Target, a carrier domain-containing protein from Actinomycetes: MTTKHLTQRQVRTWMVRRVAELLKVAPEAVSPQAVFGELGLSSLQAVQLAAELEEFTGRQISATVVYEYPTIEEAAAYAAGA

Starting nanobody: QVQLQESGGGLVQAGGSLRLSCATSTHITDGMYIAWFRQAPGKEREFVAVLVLRGGREDYANSVKNRFTISRDNAKNTVYLQMNSLKPEDTAVYYCAALERTRSSGRGVITINWGQGTQVTVSS

Predicted structure:
């Protein structure tokens, strides 16, 4: 697995876009500070997002990451290694 | 894409054990994640366990940690869910799913292929 050199801002931007796609809303409607449950992610979408985050960053990401780091900002900081 | 067939469900008393199998129609590659989800009546599907085939990492929902174990056969075409210390709350249809990156996406998008499901009923 190849770890990419990504900043928290890069991961956050990617996550906003991907969450918007999963929820079928505009990226502007996805606040990085909102709790994932408030955004409307299902358990299935959360696992899908975790797997995609792992593929995007090249880091090992738990399938339960959205419960451990419940906002995009926090999950992005974790995934970027901050 | 890959086809999945679950088996091993049934009726069991609380405290008992079952092993579910997920057979795949094609070779399981290290780029895949094989997961189990379950759906109780009136509820959404919920995550149970996942096996990340690259490196063999396992992750579990908190509700099943230390009771359920995901594994694969050395033959590489079957993934198992060993369910011990079963509770009535574990009653659900259990689905296996293959999560894999689509070749044409290029953006880390994961697609999900579902099996048909196998019923697990835990009586008190």
């Amino acid at each position: 697995m190849t770890t990419k050199h990504l900043t928290q801002r890069q991961v956050r931007t990617w996550m906003v876009r991907r969450v918007a796609e999963l929820l079928k809303v505009a990226p502007e409607a996805v606040s990085p500070q909102a709790v994932f449950g408030e955004l409307g992610l299902s358990s299935l979408q959360a696992v899908q997002l975790a797997a995609e985050l792992e593929e995007f960053t090249g880091r090992q990401i738990s399938a339960t990451v959205v419960y451990e780091y419940p906002t995009i900002e926090e999950a992005a900081a974790y995934a970027a290694g901050a | 894409q890959v086809q999945l067939q679950e088996s091993g469900g049934g009726l069991v008393q609380a405290g008992g054990s079952l092993r579910l199998s997920c057979a795949t129609s094609t070779h399981i590659t290290d780029g895949m994640y094989i997961a189990w989800f379950r759906q109780a009546p009136g509820k959404e599907r919920e995550f149970v366990a996942v096996l990340v085939l690259r490196g063999g990492r396992e992750d579990y929902a908190n509700s099943v940690k230390n009771r359920f174990t995901i594994s694969r056969d050395n033959a590489k075409n079957t993934v198992y869910l060993q369910m011990n210390s079963l509770k009535p709350e574990d009653t659900a249809v259990y689905y296996c799913a293959a999560l894999e990156r689509t070749r044409s996406s290029g953006r880390g998008v994961i697609t999900i292929n579902w099996g048909q499901g196998t019923q697990v009923t835990v009586s008190s």

Residues are numbered sequentially along each chain, without an antibody numbering scheme. The structures and binding changes described here are all computed, and none has been checked by experiment.

The site centres on a helical stretch of the target, from Ser43 to Glu55, where nonpolar Leu44, Val47 and Ala51 lie beside Gln48 and the acidic Glu52, Glu54 and Glu55. A loop from Gln60 to Thr64 and a helix carrying Arg17, Arg18 and Glu21 flank it. The nanobody meets this surface with its three CDR loops and with framework residues Phe37, Phe47 and Trp114. Each mutant is compared with the parent sequence, the best design so far, which at first is the starting nanobody.

## Mutant 1: D59I and I110L

Together, D59I in CDR2 and I110L in CDR3 are predicted to impair binding severely. In the parent sequence, Asp59 rests against the target's Ser62 and hydrogen-bonds to the backbone of Ala63. Ile110 lies against the target's Ala51 and Glu52, with backbone hydrogen bonds to Gln48 and Glu52. An isoleucine side chain at 59 cannot hydrogen-bond, but the mutant has no reliable pose, and the two edits' effects cannot be separated.

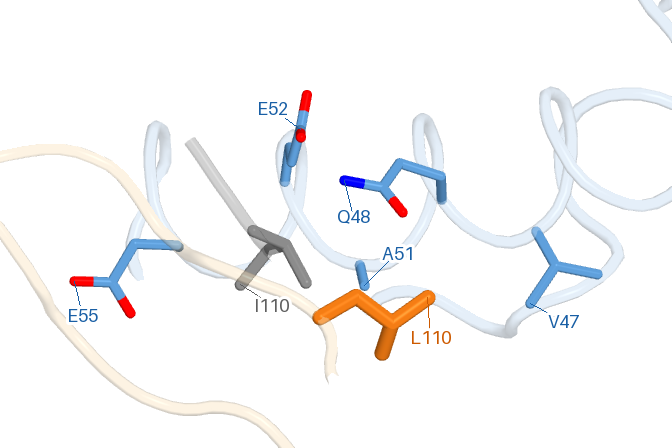
I110L near target Val47, Gln48, Ala51, Glu52 and Glu55, with the old side chain gray, the new one orange and the target's residues blue. These views use one predicted model apiece and draw its polar contacts as dashes; the description keeps to bonds found in a majority of the models.

## Mutant 2: I110T

I110T alone makes a poorer predicted binder. Threonine keeps isoleucine's branch near the backbone but is smaller and polar, so it may cover the target's Ala51 less well. Its placement is too uncertain to confirm this.

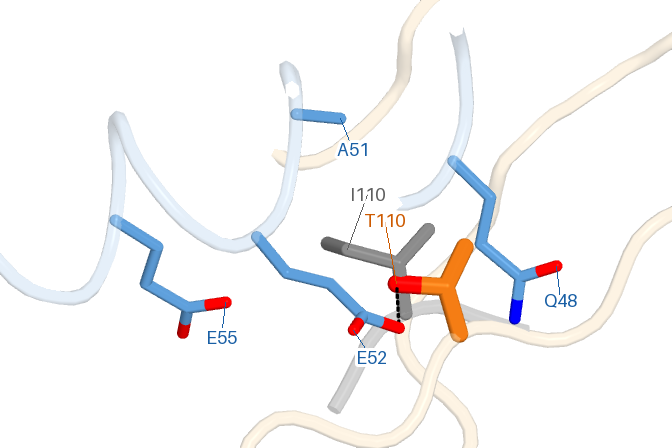
I110T beside target Gln48, Ala51, Glu52 and Glu55.

## Mutant 3: I110H

With I110H, predicted affinity decreases sharply. The complex is again not modelled with confidence, though a flat, polar ring is plausibly a poor substitute for isoleucine against the target's helix.

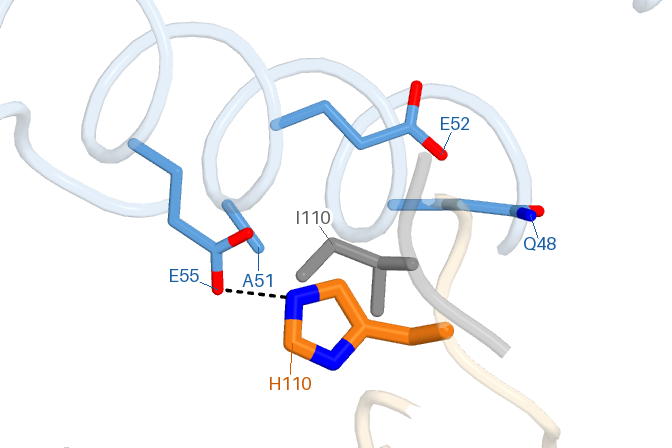
I110H with target Gln48, Ala51, Glu52 and Glu55.

## Mutant 4: Y33L

Y33L, in CDR1, is predicted to be harmful. Tyr33 lies across the target's Ala51, Glu54 and Glu55 and hydrogen-bonds to both glutamates, whereas leucine only grazes Ala51. The binder's Arg101 gains contact with Glu55, apparently too little compensation. Position 33 seems to need reach and a hydrogen-bond donor.

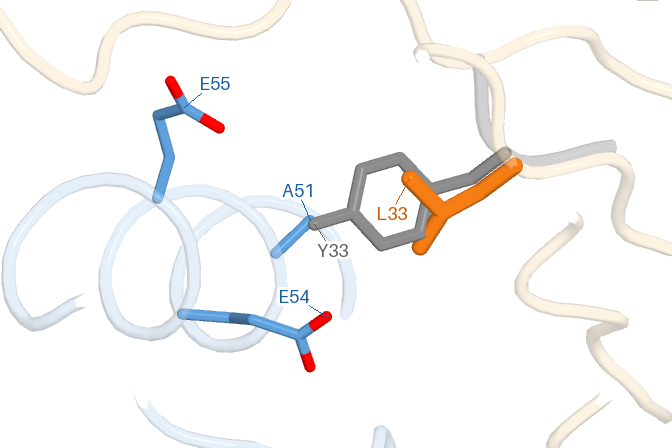
Y33L facing target Ala51, Glu54 and Glu55.

## Mutant 5: G108S and I110E

Predicted affinity decreases when G108S and I110E are combined in CDR3. The original Gly108 only brushes the target's Glu52. A glutamate at 110 could be repelled by that same acidic residue, but no dependable pose emerges, and the serine may also contribute.

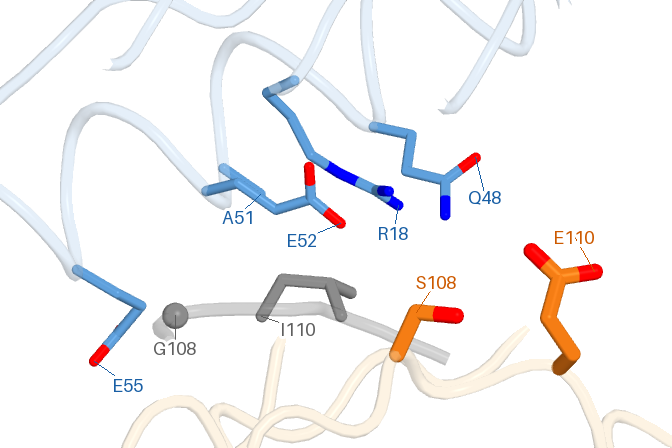
I110E and G108S, laid onto the parent sequence's pose, near target Arg18, Gln48, Ala51, Glu52 and Glu55.

## Mutant 6: V109P and I110L

The mutant with V109P and I110L is a poorer predicted binder. The binder's Val109 normally sits against the target's Arg18. Proline restricts the backbone, which might disturb the hydrogen bonds made next door at 110, although the new contacts are unresolved and leucine could share the blame.

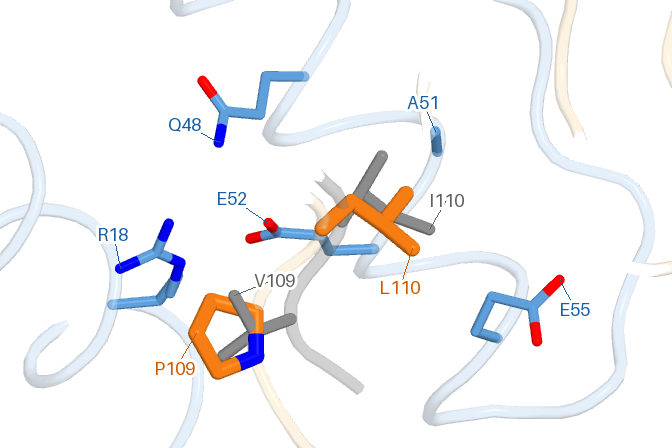
I110L and V109P near target Arg18, Gln48, Ala51, Glu52 and Glu55.

## Mutant 7: G108V and I112V

G108V and I112V, both in CDR3, are predicted to improve binding. Val108 supplies a side chain that reaches the target's Glu55, while Val112 keeps isoleucine's contacts with Leu44 and Gln48. Elsewhere, the binder's Arg101 settles against Glu55, and its Arg107 touches Arg17 and forms a salt bridge with Glu21. The loop may be better seated overall, though neither edit can be credited alone. Both pass into the parent sequence.

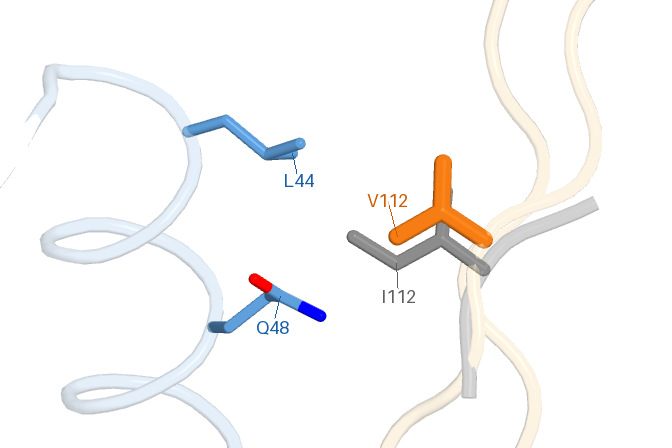
I112V against target Leu44 and Gln48.

## Mutant 8: R57L and R101Y

R57L in CDR2 and R101Y in CDR3 are together predicted to be very harmful. Arg57 forms a salt bridge with the target's Glu54, touches Gln60 and hydrogen-bonds to the backbone of Ile61, while Arg101 pairs with Glu55. Removing both positive charges from this acidic patch is a likely cause, but the mutant cannot be placed reliably.

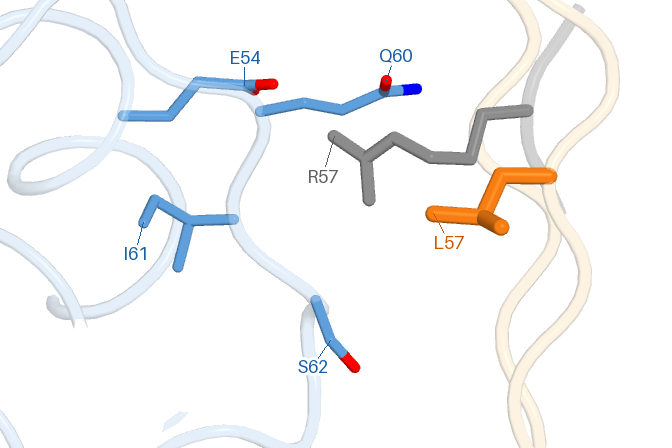
R57L near target Glu54, Gln60, Ile61 and Ser62.

## Mutant 9: V50L and V108T

With V50L in CDR2 and V108T in CDR3, predicted affinity increases greatly. Val50 hardly reaches the target's Ala63, and the longer leucine closes the gap. Thr108 keeps valine's contact with Glu55, where a hydroxyl may suit the charged surroundings. Either edit could account for the gain, and both are carried forward.

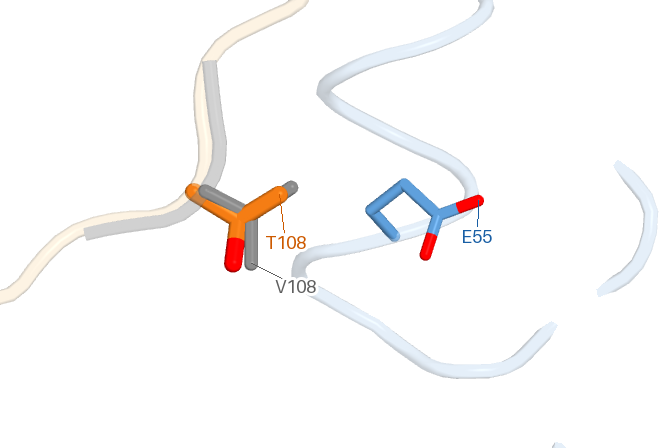
V108T beside target Glu55.

## Mutant 10: L99V and I110F

The CDR3 edits L99V and I110F yield a much poorer predicted binder. Leu99 lightly touches the target's Val47 and Ala51, and valine retains only Val47. Phe110 keeps isoleucine's contacts and adds Glu55.

Other parts of the binder lose ground: Tyr33 gives up its hydrogen bond to the target's Glu55, Asp59 its packing against Ala63, and Phe47 its backbone hydrogen bond to Ser43, which bonds to the binder's Arg45 instead. The bulky ring may shift the whole nanobody, a reminder to look beyond the edited residue.

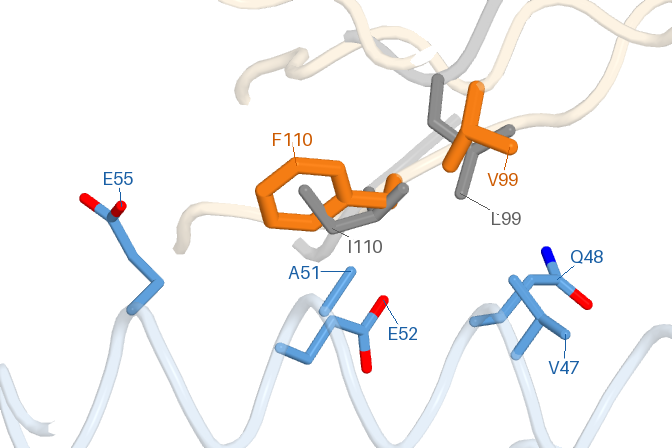
I110F and L99V with target Val47, Gln48, Ala51, Glu52 and Glu55.

## Mutant 11: V109R

V109R is predicted to be harmless, with no clear benefit. Val109 by now only skims the target's Arg18 and Glu52. Arginine forms a salt bridge with Glu21 but also presses against the like-charged Arg18, and the binder's Arg107 loses its packing against Arg17. These effects appear to cancel, and the parent sequence keeps valine.

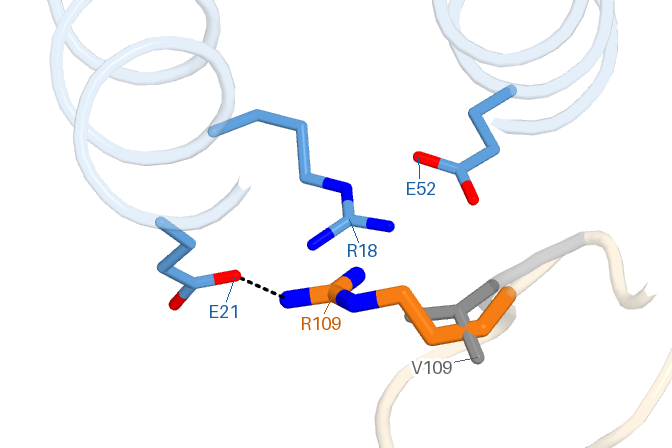
V109R among target Arg18, Glu21 and Glu52.

## Mutant 12: R57K and D59L

R57K with D59L is predicted to impair binding greatly. Lysine preserves the charge but may not bridge the target's Glu54 and Ile61 backbone as arginine does. Leucine cannot reproduce aspartate's side-chain hydrogen bonding near Ala63. Without a trustworthy pose, both explanations remain tentative.

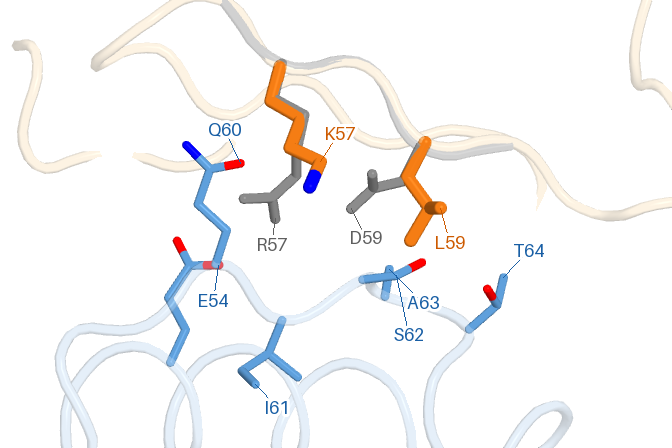
D59L and R57K, laid onto the parent sequence's pose, near target Glu54 and the Gln60 to Thr64 loop.

## Mutant 13: Y33R

Y33R is predicted to be helpful. Arginine keeps tyrosine's contact with the target's Ala51 and replaces its hydrogen bonds to Glu54 and Glu55 with salt bridges. This fits the leucine result: a long donor seems to suit the position, and a positive one suits it better. Although the binder's Arg107 no longer packs against Arg17, this mutant becomes the parent sequence.

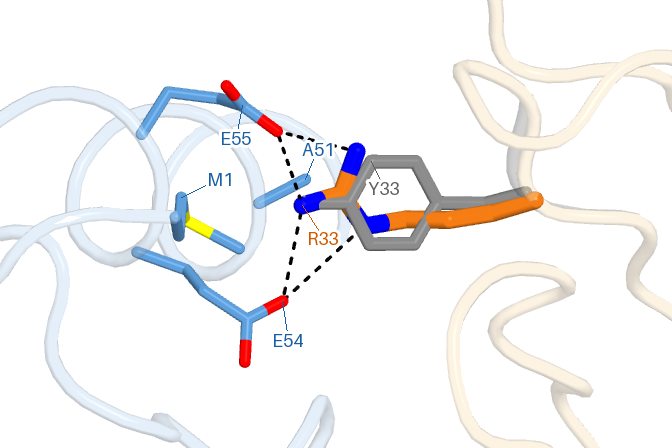
Y33R with target Met1, Ala51, Glu54 and Glu55.

## Mutant 14: R57L and V112D

Predicted affinity decreases steeply with R57L and V112D. Leucine cannot make Arg57's polar links to the target's Glu54 and Ile61, and aspartate puts a charge where valine meets the nonpolar Leu44. Either could be costly, and the pose is too doubtful to tell.

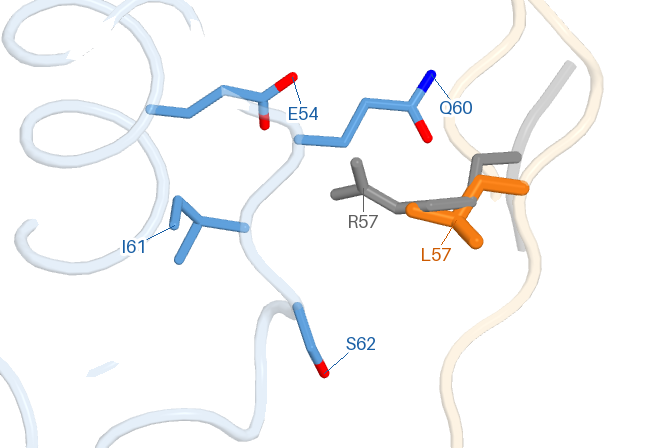
R57L beside target Glu54, Gln60, Ile61 and Ser62.

## Mutant 15: R33Y and V112G

Combining the reversion R33Y with V112G gives a far poorer predicted binder. Tyrosine still touches the target's Ala51, but only a hydrogen bond to Glu55 replaces the salt bridges. Gly112 loses Leu44 and scarcely meets Gln48. The binder's Leu99 gains contact with Gln48, and the bond to Ser43 again passes from Phe47 to Arg45. The loss exceeds the earlier gain from Y33R, suggesting that the side chain at 112 matters too.

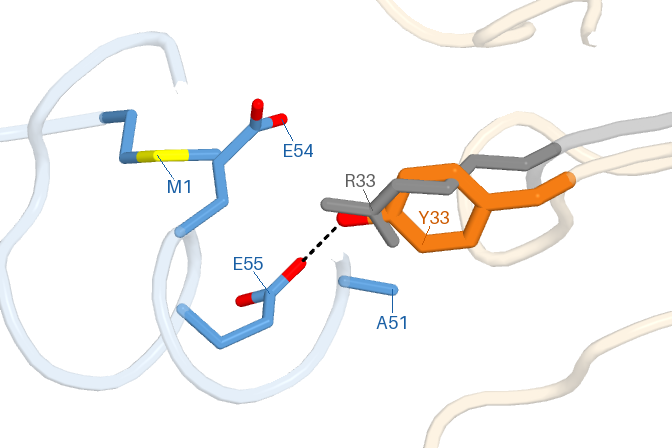
R33Y facing target Met1, Ala51, Glu54 and Glu55.

## Mutant 16: R57F

R57F is predicted to be very harmful. Phenylalanine leans on the target's Gln60 but forfeits the Glu54 salt bridge and the Ile61 backbone hydrogen bond. The binder's Asp59 gains a hydrogen bond to Ser62 and its Arg107 regains Arg17, without offsetting the loss. This single edit isolates the value of Arg57.

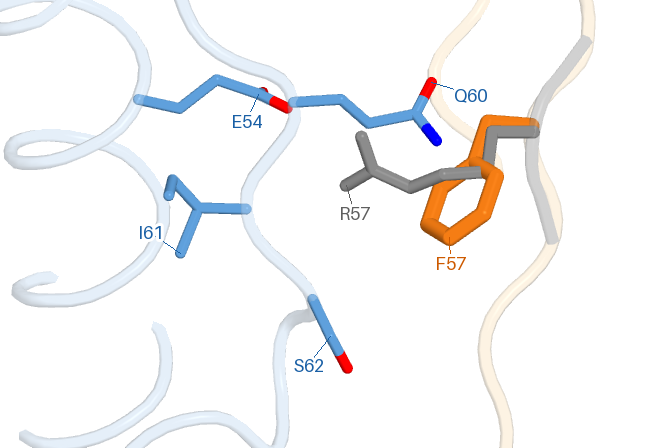
R57F with target Glu54, Gln60, Ile61 and Ser62.

## What the target wants

The best design is mutant 13, which differs from the start by Y33R, V50L, G108T and I112V. It is a far better predicted binder, and its interface is modelled with confidence.

Final sequence: QVQLQESGGGLVQAGGSLRLSCATSTHITDGMRIAWFRQAPGKEREFVALLVLRGGREDYANSVKNRFTISRDNAKNTVYLQMNSLKPEDTAVYYCAALERTRSSGRTVITVNWGQGTQVTVSS

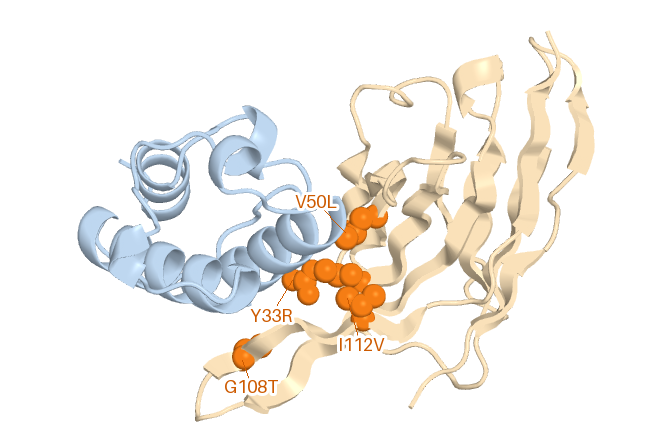
The whole final complex, with the target pale blue, the binder pale orange and the side chains that differ from the start as orange spheres.

The predictions favor positive charge facing the target's Glu54 and Glu55, supplied by the binder's Arg33, Arg57 and Arg101, with single edits supporting the first two. Along the target's loop, they favor Asp59 to hydrogen-bond to the Ala63 backbone and Leu50 to pack against that residue, although neither was changed alone.

Against the target's helix, they favor isoleucine at binder position 110, a compact nonpolar side chain at 112 and a small branched one such as threonine at 108. Framework Phe37, Phe47 and Trp114, never varied, cover the target's Leu44 and Val47.

The models argue against nonpolar replacements at binder positions 33 and 57, polar or bulky ones at 110, and glycine or aspartate at 112, with several of these warnings resting on paired edits. Extra positive charge at 109, beside the target's Arg18, brings no predicted gain.